The surface this binder covers is mostly β-strand, with a hydrophobic middle and charged side chains and loops around the rim. It belongs to a Cupin 2 conserved barrel domain protein from the Terrabacteria group.

The target's sequence is MQVIRKGSAPVERGTTFTGETTLERYLAGGAEGISLSVVHFKDGSRTHWHEHPGEQILFILEGRGRVGTEDEEIEVGPGDVIYTGPGERHWHGAAPGASMTHISITRGGPPVWGEPPE

The starting design, a 67-residue minibinder with an N-terminal loop and two helices, is SNALNLENVDMREVLRRGRAAFEERYEEEYEERLAEGGFDEDDREEVTREGAEAFVEAFLEAIEEAQ

Folding the sequences together gives this model.
């Protein structure tokens, strides 16, 4: 049993993002567990390209976002769910000039980070 | 490591509950700030964080109920 208390997730600034992005980590699952975070993107900030060893689910809570792969870019908004499979290389973040907040659920351990997106 | 298992969870229902909790908390906090004299970008960030906490609480509760 695990209890998550209000305000217990420290706010951290991310380092693999193109701009100002903060994270609140509620679960840190390690190599074999589930990670659960809230991520806040400001002013068009986006992740670097990355992939996860397991599945990732993103649930958009607020704002305007975009998700990109090598083949496409898709606009996303509140209520949208993004699913990426193991090894699926992508980036995501706020749309240009916007902010965006999403839930991130991942399995199988930390992502493999790459270069900033264009 | 966390023992939560998502393999047999109806994620549509879990996410629906989480979103409802987010929206309820967001609206409550939004109304409070409006009553205090306005709503700027700093207020939006704070209210979004409050809503996200409610989402997480509801999400984890729904996951546990589905175990």
């Amino acid at each position: 049993m695990q209890v998550i208390r209000k305000g217990s997730a420290p706010v951290e600034r991310g380092t693999t993002f193109t701009g100002e992005t903060t994270l609140e980590r509620y679960l840190a699952g390690g190599a074999e567990g589930i990670s659960l975070s809230v991520v806040h993107f400001k002013d068009g900030s986006r992740t670097h390209w990355h992939e996860h060893p397991g599945e990732q689910i993103l649930f958009i809570l607020e704002g305007r976002g975009r998700v990109g792969t090598e083949d496409e870019e898709i606009e996303v908004g509140p209520g949208d769910v993004i699913y990426t499979g193991p090894g699926e290389r992508h980036w995501h973040g706020a749309a240009p000039g916007a902010s965006m907040t999403h839930i991130s659920i991942t399995r199988g351990g930390p992502p493999v980070w790459g270069e900033p997106p264009e | 490591s966390n023992a939560l298992n998502l393999e047999n969870v109806d994620m549509r229902e879990v996410l629906r509950r989480g979103r409802a909790a987010f929206e309820e908390r967001y609206e409550e906090e939004y109304e409070e700030r409006l009553a205090e004299g306005g709503f700027d970008e700093d207020d939006r960030e704070e209210v979004t964080r409050e809503g996200a906490e409610a989402f997480v609480e509801a999400f984890l509760e729904a996951i546990e109920e589905a175990q």

All structures here are computed, and every verdict on binding is a prediction drawn from a modeled interface, not a measurement. Each round makes substitutions in the reference, the best design so far, and is compared with it. Residues belong to the binder unless marked as the target's.

What happens with M11→W + F22→L + V56→K? The variant is expected to be a weaker binder, and it cannot be placed reliably on the target. In the reference, F22 rests on target L61 and V56 on target Y26, while M11 has no lasting contact. Shrinking one hydrophobic contact and charging another could both cost something.

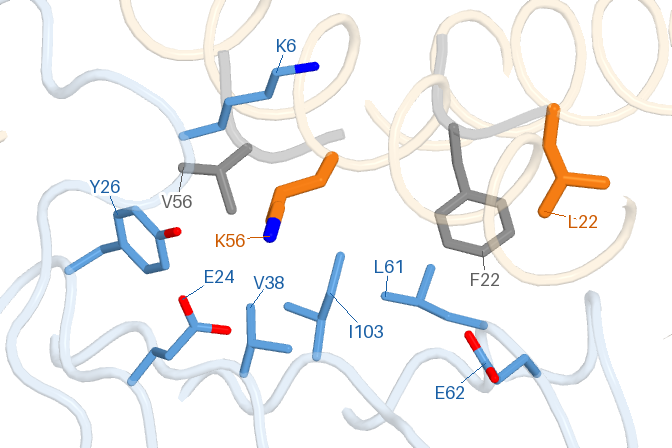
V56→K and F22→L near target Y26 and L61, with old side chains gray, new ones orange and target residues blue. In every panel, a dashed line is a polar contact in that particular model; the discussion ignores those that don't recur across predictions.

How does N5→E + L15→Q + A52→K fare? It is expected to bind more weakly, again with an uncertain position. N5 has no steady partner, but L15 in the first helix lies against target F59, and A52 in the second against target V38. Polar replacements plausibly suit these greasy spots poorly.

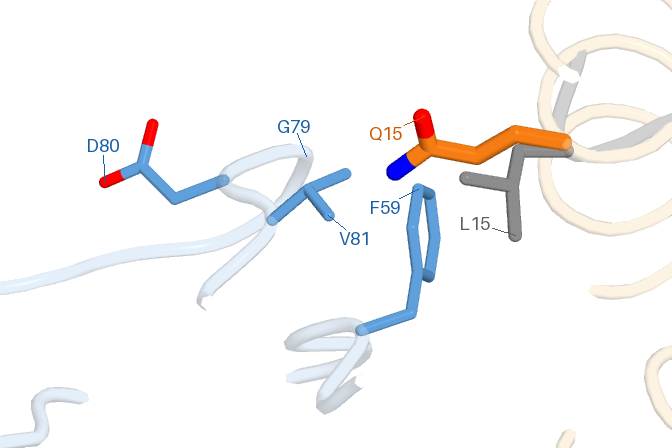
L15→Q beside target F59, with the variant laid onto the earlier pose.

What about E7→D + R19→W? This design is expected to be a much stronger binder and becomes the reference. R19 leans on target F59 and P78; tryptophan keeps these and adds target L61 and G79, as a broad ring can on a nonpolar patch. In the loop, D7 forms a salt bridge with target R107 that E7 lacked, and R44 gains a hydrogen bond to target S99. Either substitution may contribute.

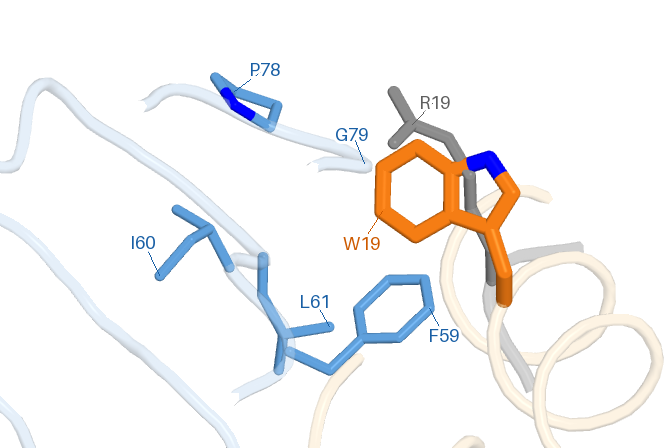
R19→W among target F59, L61, P78 and G79.

Where does W19→M + E50→Y + F55→W lead? To a design expected to be a far weaker binder. Of the tryptophan's partners, M19 keeps only target F59. Y50 gives up a faint touch on target K6, while W55 meets the same target F59, L61 and I103 as F55. The D7 salt bridge and a hydrogen bond from binder Y26 to target E62 also vanish. Reduced coverage at 19 is a likely factor.

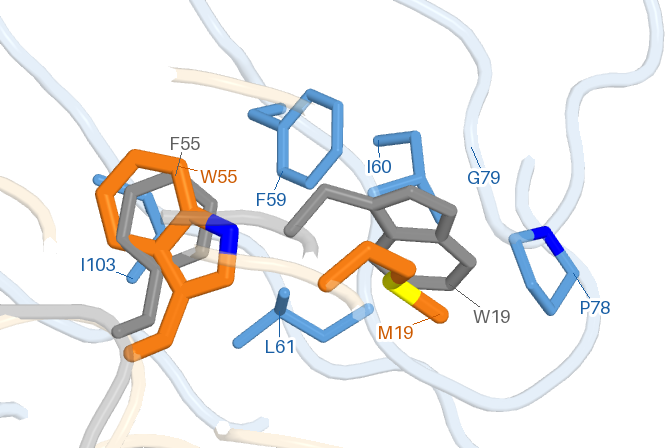
W19→M and F55→W near target F59, L61, P78 and I103.

What does L6→I + Y30→R + T48→V do? The result is expected to be a stronger binder, and all three substitutions carry forward. I6 retains target I34 and also reaches target R107. V48 lies against target E62 and T101 as threonine did, with a methyl replacing the hydroxyl, which may suit a partly buried site. Position 30 stays clear of the target, and Y26 loses its hydrogen bond to target E62.

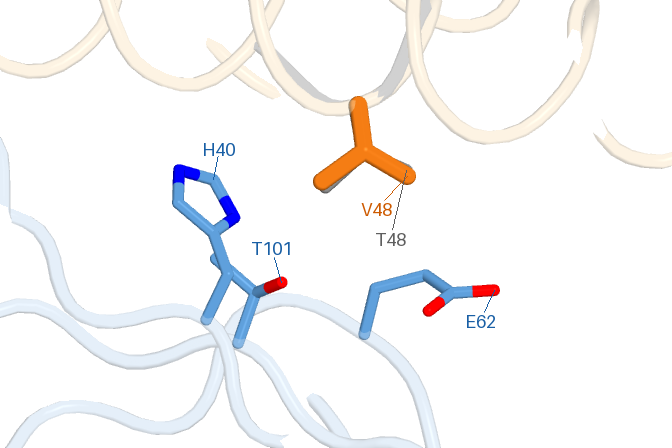
T48→V beside target H40, E62 and T101.

And L4→E + E53→N + L60→I? Weaker binding is expected. E4 keeps leucine's contact with target L27, adding target G29 and a backbone hydrogen bond with target I34. N53 stays on target K6 but moves its hydrogen bond from the backbone of target G7 to target Y26. I60, like L60, meets target I4 and L36. These contacts leave the decline unexplained, though losing a negative charge beside a lysine may matter.

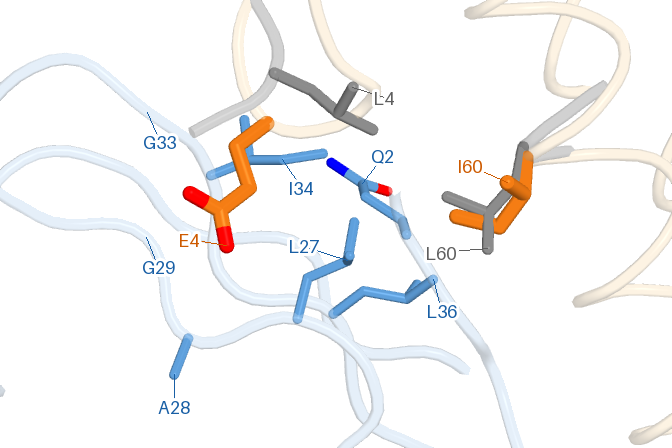
L4→E and L60→I near target L27, G29, I34 and L36.

How does L4→I + Y26→K compare? It is expected to be an about equally strong binder, so the reference stays. I4 adds side-chain contact and a backbone hydrogen bond with target I34, and A3 reaches target E32. K26 forms a salt bridge with target E62, where tyrosine simply rested, but R44 loses its own bridge to that glutamate and its bond to target S99. Gains and losses may cancel.

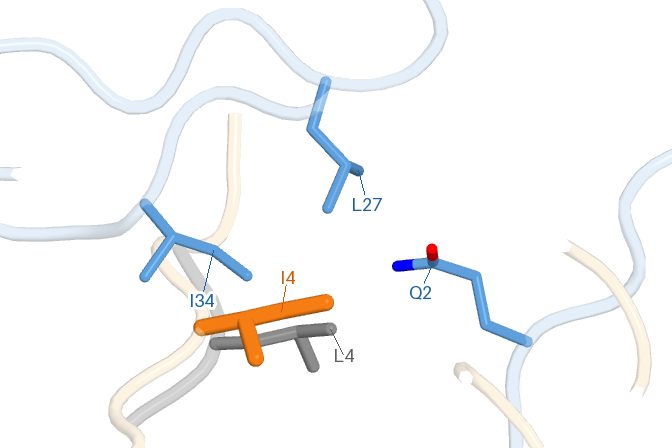
L4→I beside target Q2, L27 and I34.

What comes of L4→V + I63→V? This pair is expected to give a stronger binder and is adopted as the reference. V4 keeps target L27 and gains target I34, through both side chain and backbone. Position 63 has no steady contact either way, so V4 is the likelier contributor, although it is not tested alone. The backbone bond cannot be the whole story, since E4 and I4 make it too.

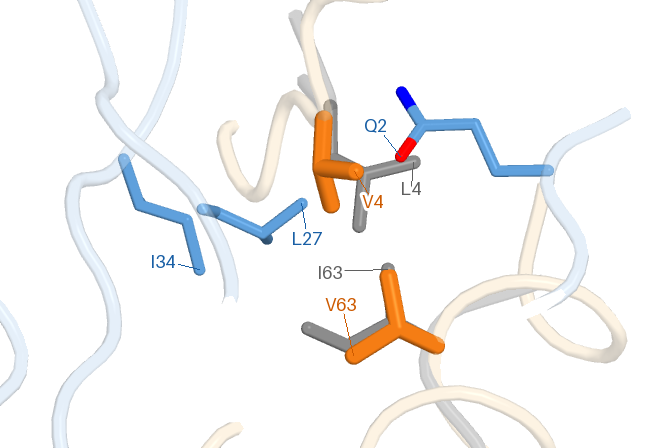
L4→V and I63→V, with target Q2, L27 and I34.

What is the effect of E53→K + F55→L? A much weaker binder is expected, with no dependable placement. E53 lies beside target K6, so lysine would put like charges together. F55 spans target F59, L61 and I103, a cluster that leucine probably fills less well.

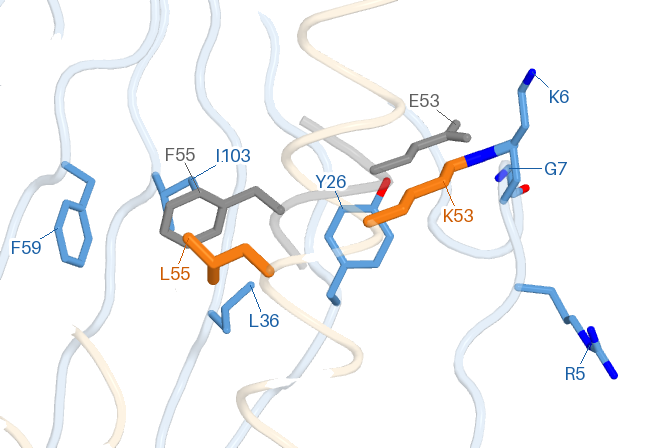
F55→L and E53→K near target K6, F59 and I103.

Where does I6→T + E50→R + E53→K land? It is expected to be a far weaker binder. T6 keeps target I34 but lets go of target R107. R50 loses the salt bridge that E50 makes to target K6, while K53 stays next to that lysine. Turning both nearby acids positive probably brings repulsion.

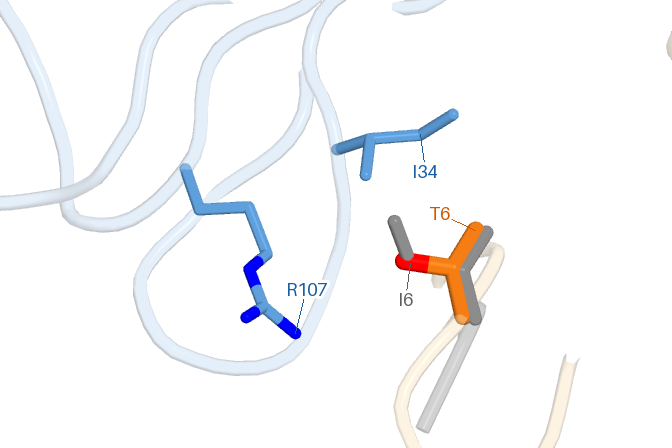
I6→T beside target I34 and R107.

How about L15→M + A52→L + F59→M? Binding is expected to be much weaker, and the model finds no convincing arrangement. In the reference, L15 meets target F59, A52 meets target V38, and binder F59 covers target I34 and I105. Every replacement is hydrophobic, which suggests that size and shape matter as well.

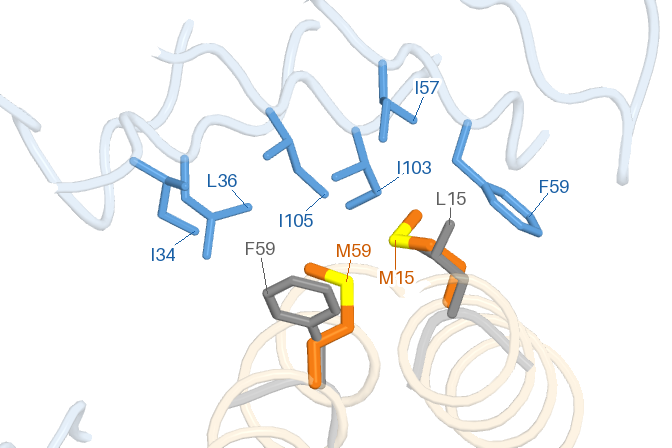
F59→M and L15→M near target I34, F59 and I105, with the variant laid onto the earlier pose.

What follows from V4→L + E64→P? The design is expected to be a considerably weaker binder. L4 leaves target L27 and I34, backbone bond included, for target I57, and binder F59 also loses target I34. P64 drops a glancing contact with target M1 and may distort the end of the second helix. New contacts from E53 to target K6, a salt bridge, and from L60 to target L27 evidently do not compensate.

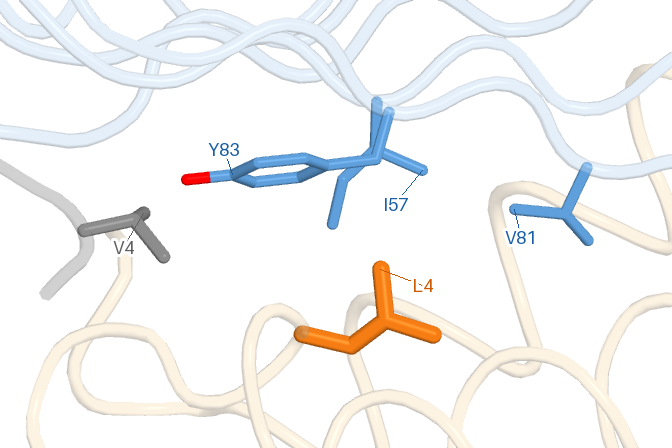
V4→L near target I57, V81 and Y83, with the old binder laid onto the new pose.

How does D7→V + E57→M + F59→L turn out? It is expected to be a much weaker binder, and its position is unresolved. Valine cannot replace D7's salt bridge with target R107, and leucine offers target I34 and I105 less surface than phenylalanine. E57 has no steady partner to lose.

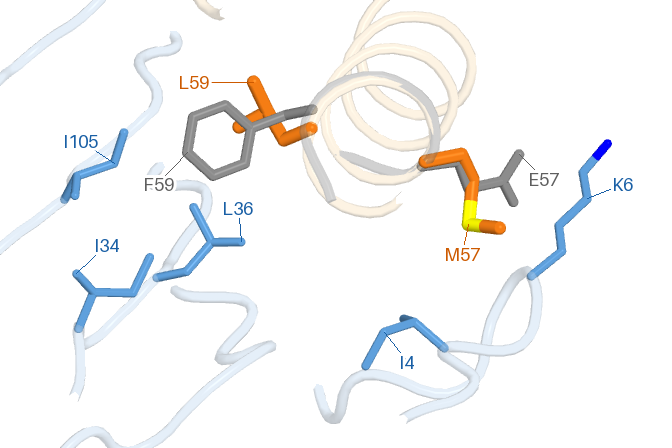
F59→L and E57→M near target I34, L36 and I105, with the variant laid onto the earlier pose.

What does W19→R + V48→A bring? A far weaker binder is expected. R19 holds target F59 and G79 but loses target L61 and P78. A48 only grazes target H40, E62 and T101, where valine sat firmly on the last two. Y26 regains its hydrogen bond to target E62, but I6 slips off target R107 and L60 off target L36. Both substitutions remove nonpolar surface, a plausible cause.

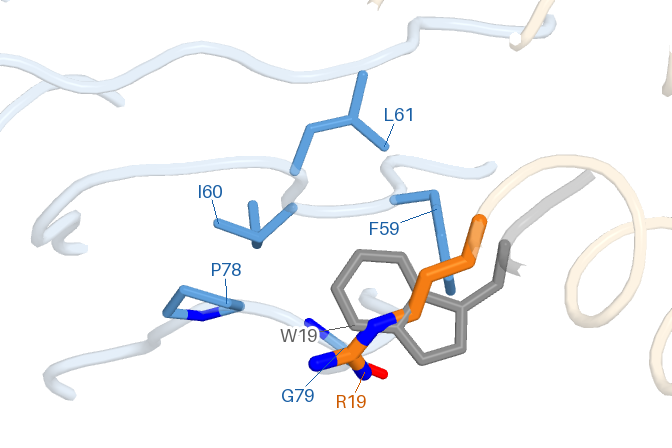
W19→R among target F59, L61, P78 and G79.

And A3→L + V48→S + E57→D? This variant is expected to be a weaker binder. L3 touches target G29 in place of target E32, and position 57 remains without a steady contact. S48 trades valine's packing for a hydrogen bond to target E62, which Y26 also bonds to again. The exchange hints that filling this site is worth more than polar bonds.

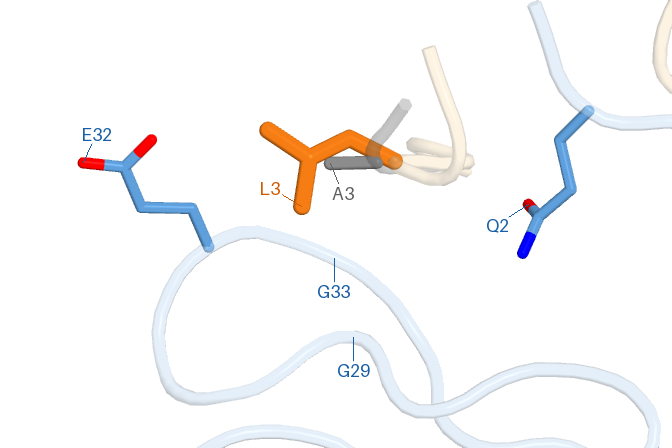
A3→L near target G29, E32 and G33.

What happens with A52→M + V56→I? The pair is expected to make a much weaker binder, one the model cannot seat with confidence. A52 and V56 lie a helical turn apart, against target V38 and Y26 respectively. Enlarging both may hold the helix off the sheet.

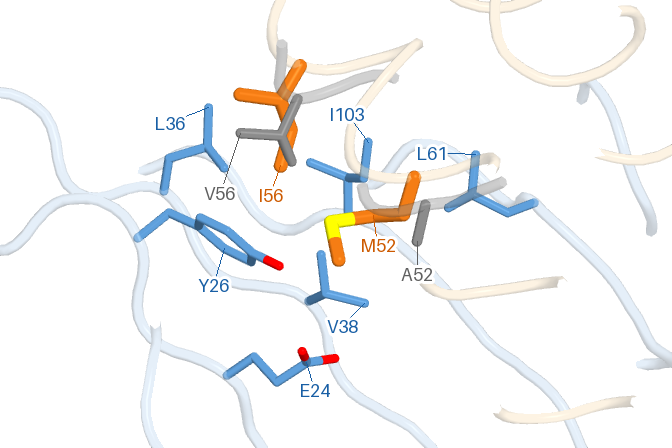
V56→I and A52→M near target Y26, L36 and V38.

How does A3→H + R49→I + A52→E fare? Far weaker binding is expected, with no trustworthy model of the complex. In the reference, A3 touches target E32, while R49 forms a salt bridge with target E24 and both rests on and hydrogen-bonds to target H40. Isoleucine can make neither polar link, and E52 would bring bulk and charge against target V38.

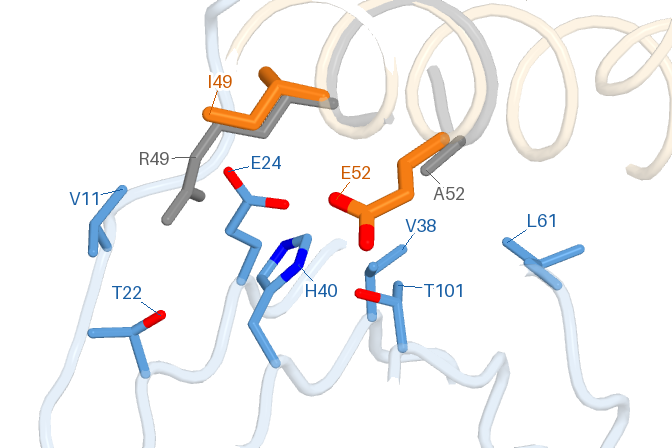
A52→E and R49→I near target E24, V38 and H40, with the variant laid onto the earlier pose.

What about V4→I + M11→Y? It is expected to be a much weaker binder. I4 keeps target L27 but loses target I34 and the backbone bond. Y11 settles on target I57, whereas methionine only brushed target I57 and I105. Since isoleucine at 4 reaches target I34 in an earlier round, the tyrosine may be displacing the loop.

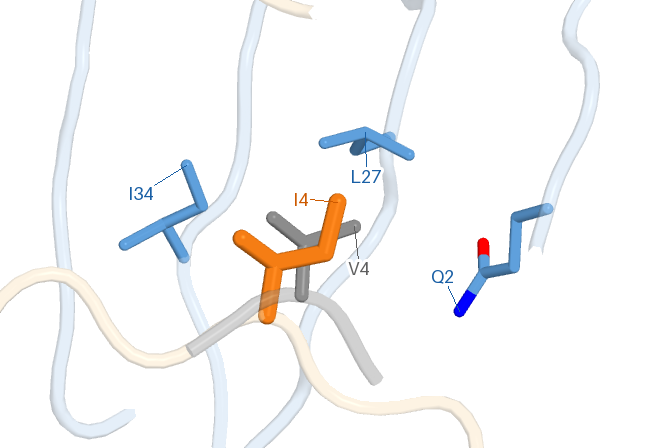
V4→I beside target Q2, L27 and I34.

What results from V56→I + L60→A? The design is expected to be a far weaker binder. I56 extends from target Y26 to target L36 and V38, but A60 abandons target L36 and scarcely reaches target I4, and I6 loses target R107. A gap at 60 is a likely cost, though isoleucine at 56 appears only in weaker variants and may share the blame.

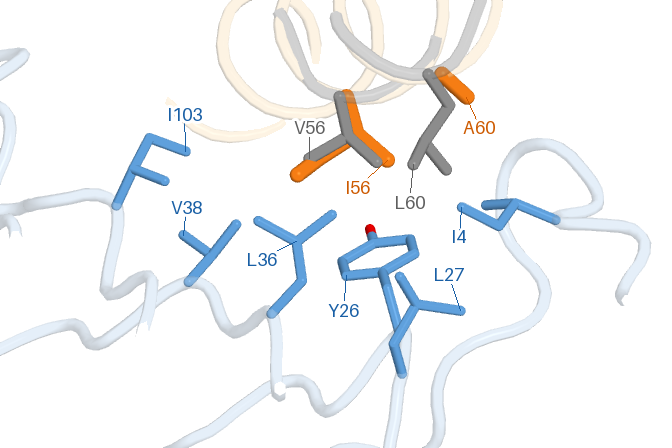
V56→I and L60→A near target I4, Y26, L36 and V38.

The best design overall is the reference reached with L4→V + I63→V, which also carries L6→I + E7→D + R19→W + Y30→R + T48→V. It is expected to be a much stronger binder than the start, and its interface is modeled with confidence.

Its sequence is SNAVNIDNVDMREVLRRGWAAFEERYEEEREERLAEGGFDEDDREEVVREGAEAFVEAFLEAVEEAQ

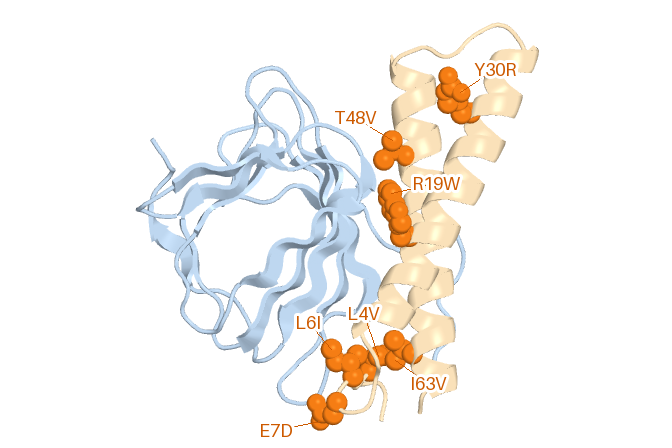
The final complex, with the target pale blue, the binder pale orange and side chains that differ from the start as orange spheres.

The predictions favor a closely fitted hydrophobic center, although every substitution is tested in company and individual roles remain inferences. That means tryptophan at 19 over target F59, L61, P78 and G79, flanked by L15 and F22. The second helix does best with phenylalanines at 55 and 59, valines at 48 and 56, leucine at 60 and a small alanine at 52 facing target V38. In the loop, V4 and I6 gather around target I34.

At the rim, the predictions favor complementary charges: D7 for target R107, R44 for target E62, E45 for target K42, R49 for target E24, and acids at 50 and 53 near target K6. They argue against positive charge beside that lysine, anything larger at 52, smaller or polar side chains in place of the hydrophobic anchors, and probably a bulky ring at 11 or proline at 64.